Designing a minibinder for an ATP synthase delta/epsilon domain

The surface this binder covers is a sheet of largely nonpolar strands, with an exposed strand edge, adjoining loops and charged residues around the rim. It belongs to the target, the N-terminal domain of a bacterial ATP synthase F1 delta/epsilon subunit. The 85-residue binder lays two helices across the sheet and pairs a short strand with its edge.

Target: MAVTFHLEILTPNGSELDEQVVSIVAPGELGYLGVLANHAPLITTLSIGDLKVTFEGNREKHYRITGGILKVARNEAVLLTESIEESGE

Starting binder: SLKKKLKKKIYKNLLKFYKKLKKKGYKKLIKKMLRKFFGPDKNSEVVLPPGGGPSASPNQDPFDPSLAVSLETLEKEFEEALKKA

Predicted structure:
Amino acid sequence: MAVTFHLEILTPNGSELDEQVVSIVAPGELGYLGVLANHAPLITTLSIGDLKVTFEGNREKHYRITGGILKVARNEAVLLTESIEESGE
Amino acid sequence: SLKKKLKKKIYKNLLKFYKKLKKKGYKKLIKKMLRKFFGPDKNSEVVLPPGGGPSASPNQDPFDPSLAVSLETLEKEFEEALKKA
């Protein structure tokens, strides 16, 4: 069984994603950072780049974000970004 | 100091996002953003790393207690930044 955490992605237009996920790989300012379930609490800024979201069953979705802020705590993650679009891979 | 620099980056980005929501009049979304970001445990601490870098394990980001701050402190300082902006 995969261990999951709750991910919500917010833009100025509302909630773009609100699901249980297995992992994310997000574009940090010094490079990509990975988050799994039960990650230690952090807040960090993100650059423009690719966001990979892995769901149960090893299904992946790729997004392009325009930077923002990521907060992780208590097995939840919130990502604030100006815009997000699914990038086909 | 590195901690102060990282806090300024976080507040700058939060303010930008907040101002866009306020300009559109999205009161419920602003409340959701603030609750998600600063709640629910105000006494909890978060670490403010510089963000990213190559890592062999996602949950082994370097923990640096000199970069830790309580959510209560972050919320209070953000509210002060809103008054000055």
């Amino acid at each position: 069984m995969a261990v999951t955490f709750h991910l919500e992605i917010l833009t100025p237009n509302g909630s773009e994603l609100d699901e249980q996920v297995v992992s994310i790989v997000a574009p940090g300012e010094l490079g990509y950072l990975g988050v799994l379930a039960n990650h230690a609490p952090l807040i960090t800024t993100l650059s423009i780049g690719d966001l990979k979201v892995t769901f149960e069953g090893n299904r992946e979705k790729h997004y392009r974000i325009t930077g923002g802020i990521l907060k992780v705590a208590r097995n939840e993650a919130v990502l604030l970004t100006e815009s997000i679009e699914e990038s086909g891979e | 100091s590195l901690k102060k620099k990282l806090k300024k980056k976080i507040y700058k980005n939060l303010l930008k996002f907040y101002k866009k929501l306020k300009k559109k009049g999205y009161k419920k979304l602003i409340k959701k953003m603030l609750r998600k970001f600063f709640g629910p445990d105000k006494n909890s601490e978060v670490v403010l790393p510089p963000g990213g870098g190559p890592s062999a394990s996602p949950n082994q980001d370097p923990f640096d207690p000199s970069l830790a701050v309580s959510l209560e402190t972050l919320e209070k300082e953000f509210e002060e930044a809103l008054k000055k902006a």

Every structure here, and every gain, loss or tie, is computed rather than measured. All replacements are in the binder, and each mutant is made from and compared with the best design so far.

Q: What comes of L to T at position 14, G to N at 52 and N to H at 59?

A: Predicted binding is greatly reduced, and the model cannot place the mutant reliably. Originally L14 rests on the target's I69, and N59 hydrogen-bonds to the backbone of target L36. Disturbing either could matter, but the replacements cannot be judged separately.

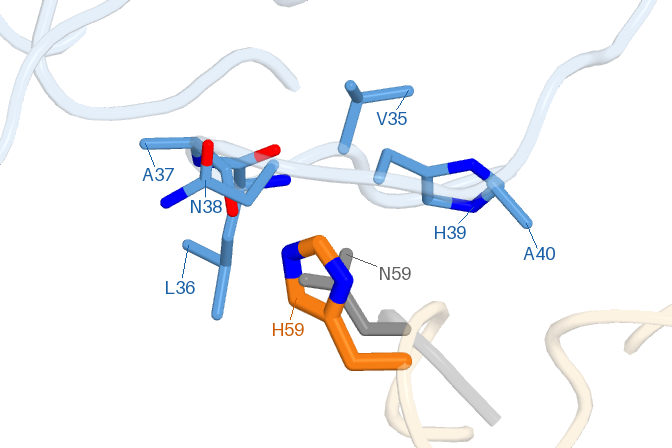
N to H at position 59 near target L36 and H39, with the old side chain gray, the new one orange and target residues blue. In every panel, a dashed line is a polar contact in that particular model; some don't hold up in repeat predictions, and the text doesn't count them.

Q: What does K to R at position 32 do, in the second helix?

A: Predicted binding is essentially unchanged. Arginine keeps lysine's salt bridge to the target's E8 and adds one to its D18. Either positive side chain seems adequate here, and K32 stays.

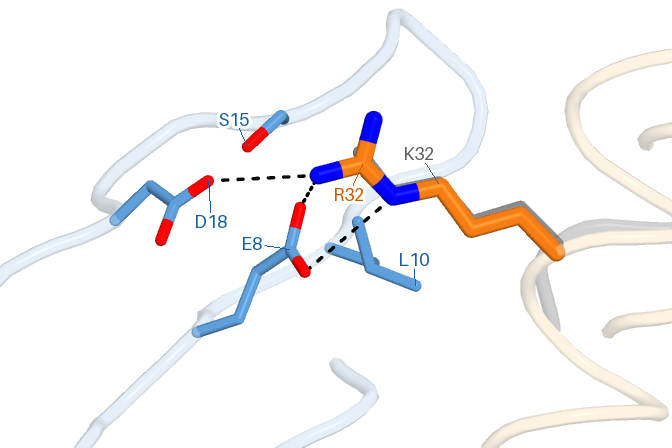
K to R at position 32, with target E8 and D18.

Q: How does the binder's strand respond to V to P at position 46?

A: Predicted affinity falls sharply, with no dependable bound structure. V46 lies against the target's P41, L42 and I43. Proline lacks a backbone NH and fits strands poorly, so it probably disrupts the pairing.

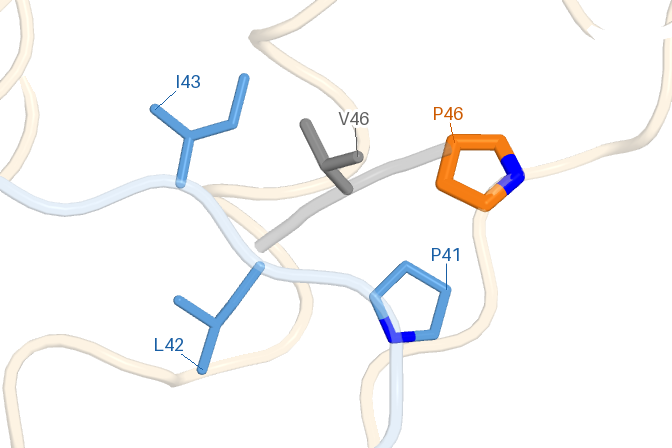
V to P at position 46, overlaid on the earlier pose beside target P41, L42 and I43.

Q: What about F to N at position 17, F to D at 37 and N to M at 59?

A: This mutant is far less likely to bind, by the model, and its placement is uncertain. F17 covers the target's L10, P12 and L80, and F37 its I43, I69 and L80. Polar replacements plausibly suit this greasy patch badly, though position 59 may also contribute.

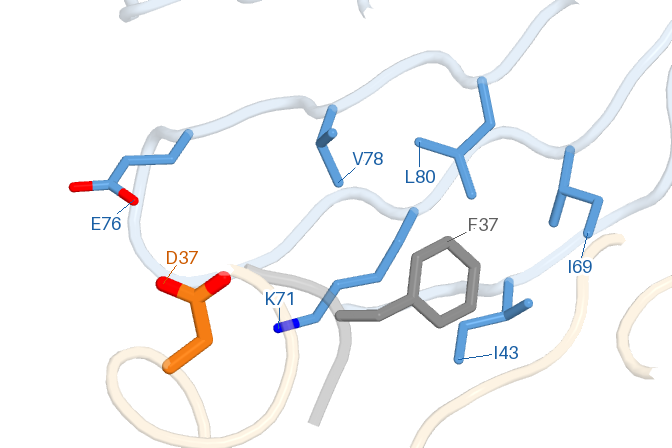
F to D at position 37, overlaid on the earlier pose near target I43, I69 and L80.

Q: And L to M at position 21, F to P at 37 and D to E at 41?

A: Predicted binding drops steeply, and no trustworthy complex emerges. The original L21 touches target P12, and D41 touches target R74. Proline is the likeliest culprit, since it removes F37's nonpolar ring and can distort the helix, but it is not tested alone.

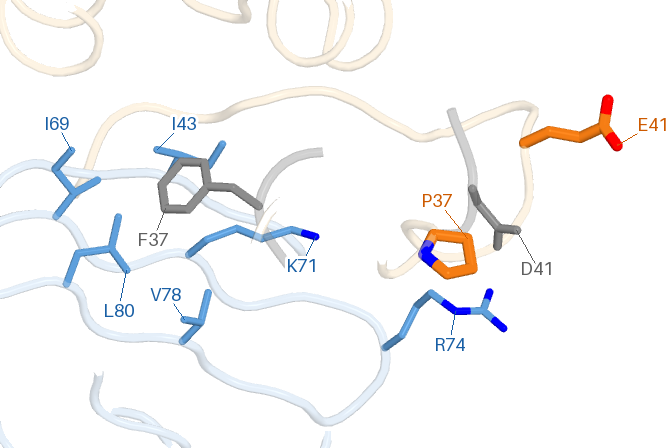
F to P at position 37 and D to E at 41, overlaid on the earlier pose near target I69, K71 and R74.

Q: What follows from E to Y at position 45, L to F at 48 and D to E at 61?

A: Predicted affinity falls. Y45 settles against the target's P41, but the neighbouring V46 loses touch with target P41 and L42. F48 only grazes the target, as leucine does, and E61 makes no lasting contact. Added bulk may unsettle the strand.

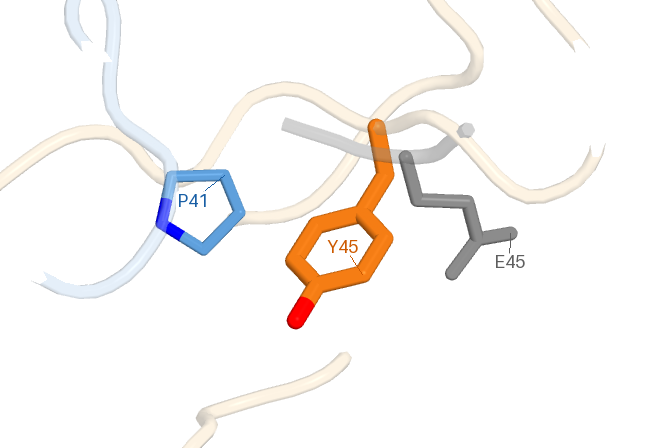
E to Y at position 45, with target P41.

Q: What is the effect of G to A at position 39, just after the second helix?

A: Predicted binding is reduced. Glycine's backbone hydrogen bond to the target's K71 disappears, although binder D41 gains a salt bridge to that lysine. The loop may need a backbone shape that glycine adopts more easily.

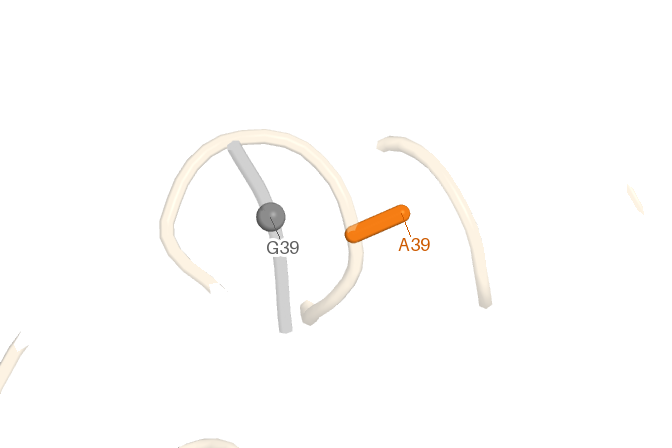
G to A at position 39, with no target residue near enough to draw.

Q: How do N to A at position 13, G to P at 53 and E to V at 75 fare?

A: The model rates binding less likely. A13 still touches the target's I69, and position 75 stays off the interface. The binder's P49 loses its hydrogen bond to target T44, and P50 leaves target L30, perhaps because the new proline reshapes their loop.

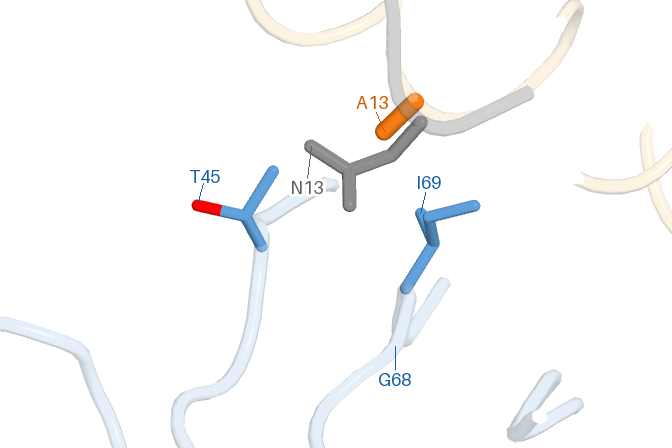
N to A at position 13, with target T45, G68 and I69.

Q: What results from L to K at position 14, Y to F at 26 and V to L at 46?

A: Predicted affinity falls a long way, leaving no credible binding arrangement. Lysine brings charge to where L14 meets the target's I69, and leucine favours strands less than valine. Either could be responsible, as could changing Y26 beside target P12.

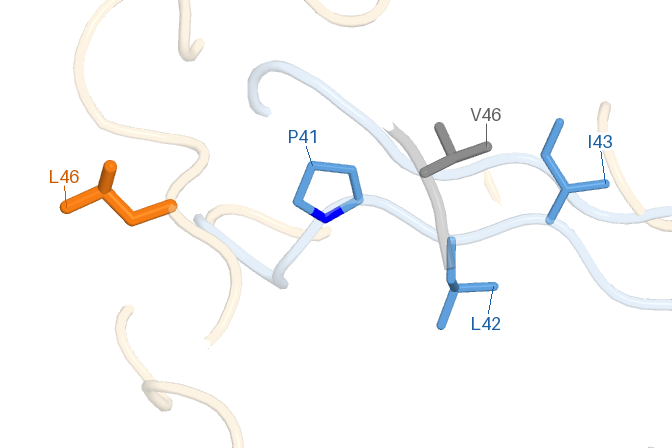
V to L at position 46, overlaid on the earlier pose beside target P41, L42 and I43.

Q: What happens with L to N at position 74, in the third helix?

A: Predicted binding is greatly reduced. L74 only brushes the target's I43, and asparagine makes no stable contact. Yet the strand pairing shifts: binder V47 loses its backbone bond to target P41, while binder E45 gains one to target I43. Leucine may support the strand from within the binder.

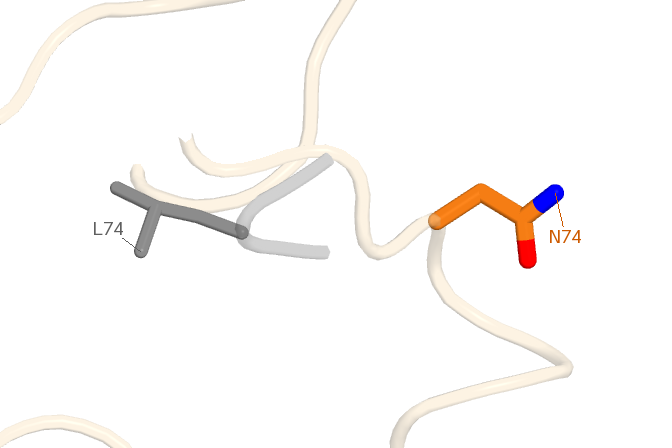
L to N at position 74, with the old binder overlaid on the new pose and no target residue near enough to draw.

Q: What about P to V at position 49, just past the strand?

A: Predicted binding is improved, making this the best design so far. Valine keeps the contact with target L42 and the hydrogen bond to target T44, and adds a backbone bond with target I43. Its backbone NH, which proline lacks, probably extends the pairing.

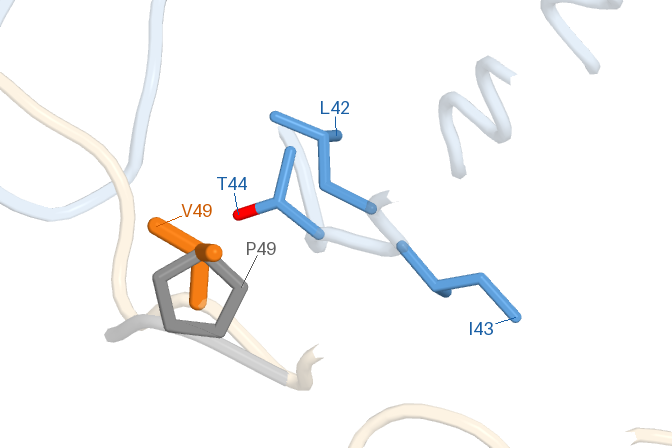
P to V at position 49, with target L42, I43 and T44.

Q: With V49 in place, what does F to M at position 37 do?

A: Predicted affinity rises, and M37 is carried forward. Methionine retains the target's I69, K71 and L80 as partners but gives up its I43, which binder L48 now contacts; a backbone bond to K71 also goes. A flexible nonpolar chain may let the surrounding residues fit better.

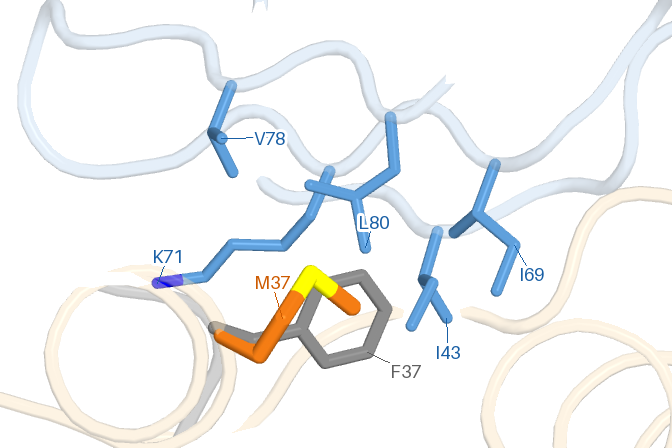
F to M at position 37, with target I43, I69, K71 and L80.

Q: What comes of N to K at position 13, Y to E at 26 and F to Y at 63?

A: This mutant is more likely to bind, by the model, and all three replacements are kept. Where asparagine touches only target I69, K13 also reaches T45 and G68, forms a salt bridge with E29 and hydrogen-bonds to the L46 backbone. E26 largely withdraws from target P12, and Y63 meets target A40. Lysine's reach is an appealing explanation, but its effect is not isolated.

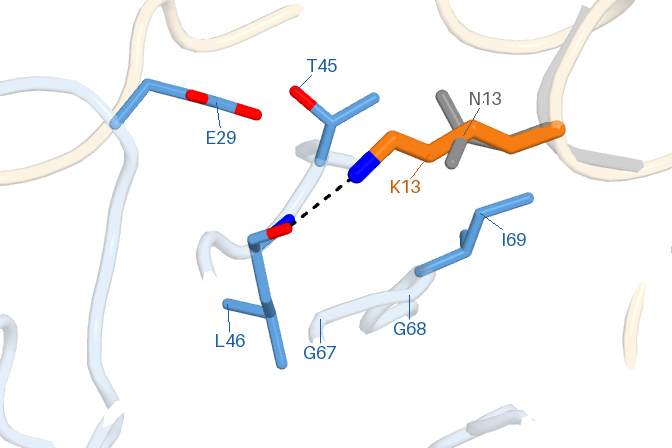
N to K at position 13, with target E29, T45, L46 and I69.

Q: How does M to Q at position 33 turn out?

A: Predicted binding is much reduced. Methionine sits against the target's L80, whereas glutamine turns to its L10 and hydrogen-bonds to its T11 backbone. That bond apparently cannot repay the loss of nonpolar cover.

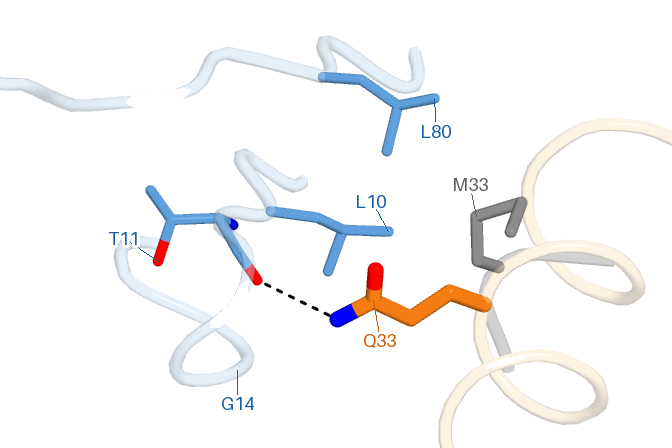
M to Q at position 33, with target L10, T11 and L80.

Q: What about D to W at position 41, V to F at 46 and V to D at 47?

A: Predicted affinity falls heavily. W41 loses the salt bridge to target R74, F46 trades target L42 and I43 for K71 and A73, and D47 drops the backbone bond to target P41. Any of these could contribute.

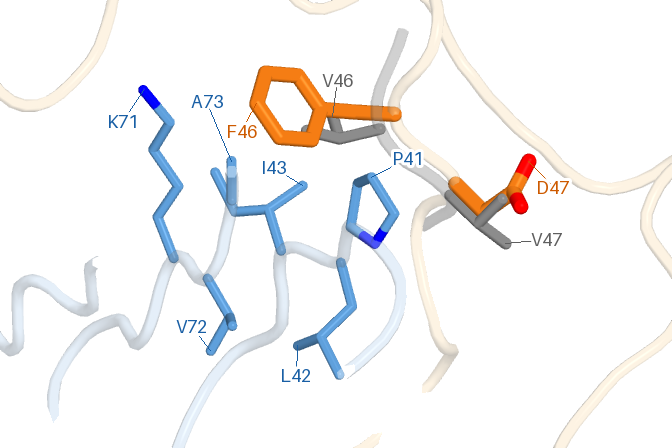
V to F at position 46 and V to D at 47, with target P41, I43 and K71.

Q: And M to K at position 33?

A: The model finds binding far less likely. Lysine leaves the target's L80 and only skims the stretch from its L10 to S15. Together with the glutamine result, this suggests that the site needs a nonpolar side chain.

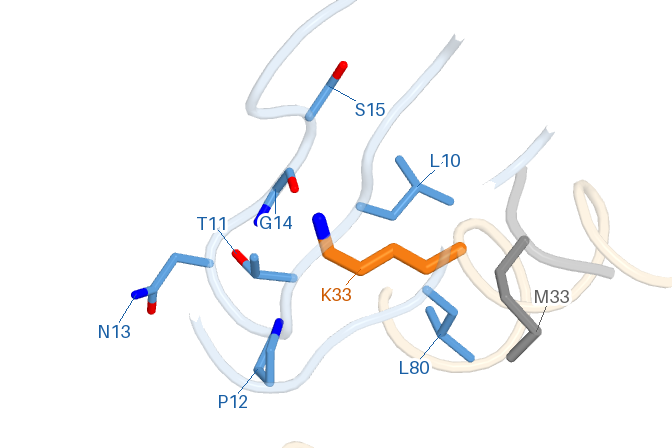
M to K at position 33, with target L10 to S15 and L80.

Q: What does L to A at position 48 do?

A: Predicted binding is greatly reduced. Leucine leans on the target's I43, which alanine hardly reaches. So small a contact change does not fully explain the drop; leucine may also brace the binder's own fold.

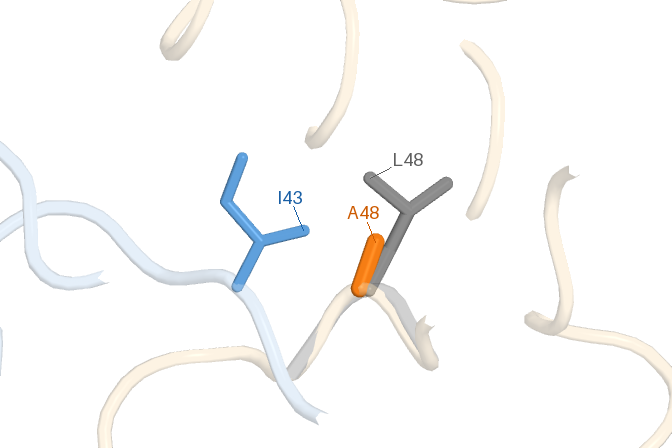
L to A at position 48, with target I43.

Q: What follows from Y to F at position 63, restoring the starting residue?

A: Predicted affinity holds about level, and Y63 stays. The contact with target A40 fades at little cost, suggesting that the earlier three-part gain owes more to position 13 or 26.

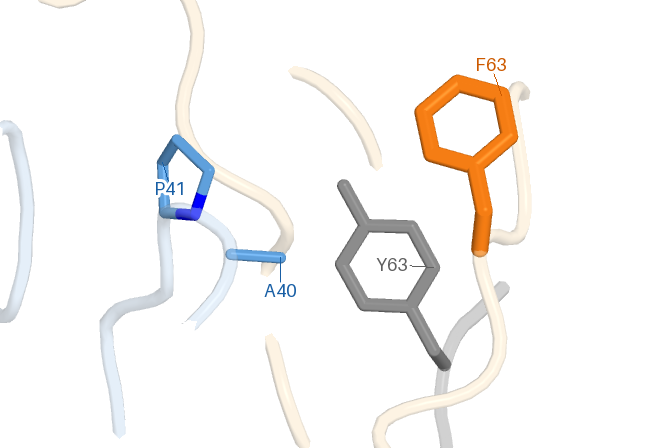
Y to F at position 63, with target A40 and P41.

Q: What is the effect of D to S at position 61?

A: Predicted binding is about unchanged, so D61 stays. Both side chains only graze the target around H39. Binder N59 loses hydrogen bonds to target G34 and L36, suggesting some tolerance in this loop.

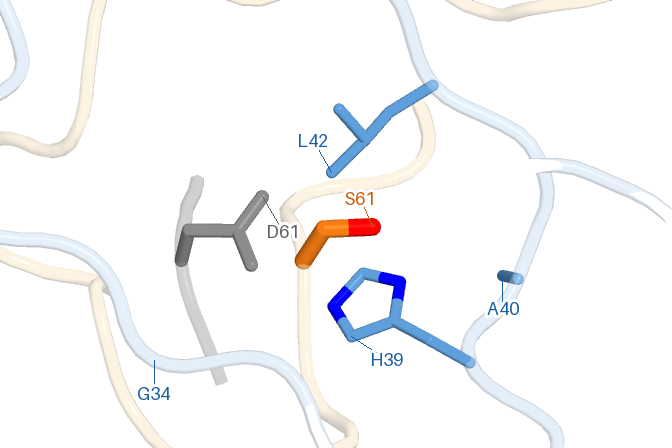
D to S at position 61, with target G34, H39, A40 and L42.

The best design overall carries K13, E26, M37, V49 and Y63. Its predicted binding is far better than the starting binder's, and its interface is modelled with confidence.

Final binder: SLKKKLKKKIYKKLLKFYKKLKKKGEKKLIKKMLRKMFGPDKNSEVVLVPGGGPSASPNQDPYDPSLAVSLETLEKEFEEALKKA

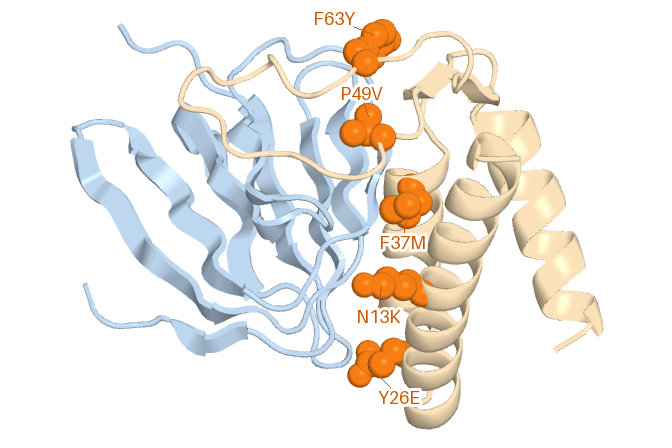
The final complex, with the target pale blue, the binder pale orange and side chains that differ from the start as orange spheres.

The predictions favour nonpolar cover for the target's L10, P12, I43, I69 and L80. Binder M33, M37 and L48 have the clearest support, with methionine preferred to phenylalanine at 37, while L14 and F17 are changed only in combinations. Along the target's P41 to T44 edge, the predictions favour regular backbone pairing, with valines at binder positions 46, 47 and 49, apparently supported by L74 and a glycine at 39.

At the rim, the favoured design offers complementary charges: binder K13 to target E29, K20 to E82, K32 and K36 to E8, and D41 to R74. Extra polar contacts alone do not guarantee a predicted gain. The predictions argue against polar or charged residues on the nonpolar patch, proline in the pairing segment, and replacing the leucines at 48 and 74 with small or polar side chains.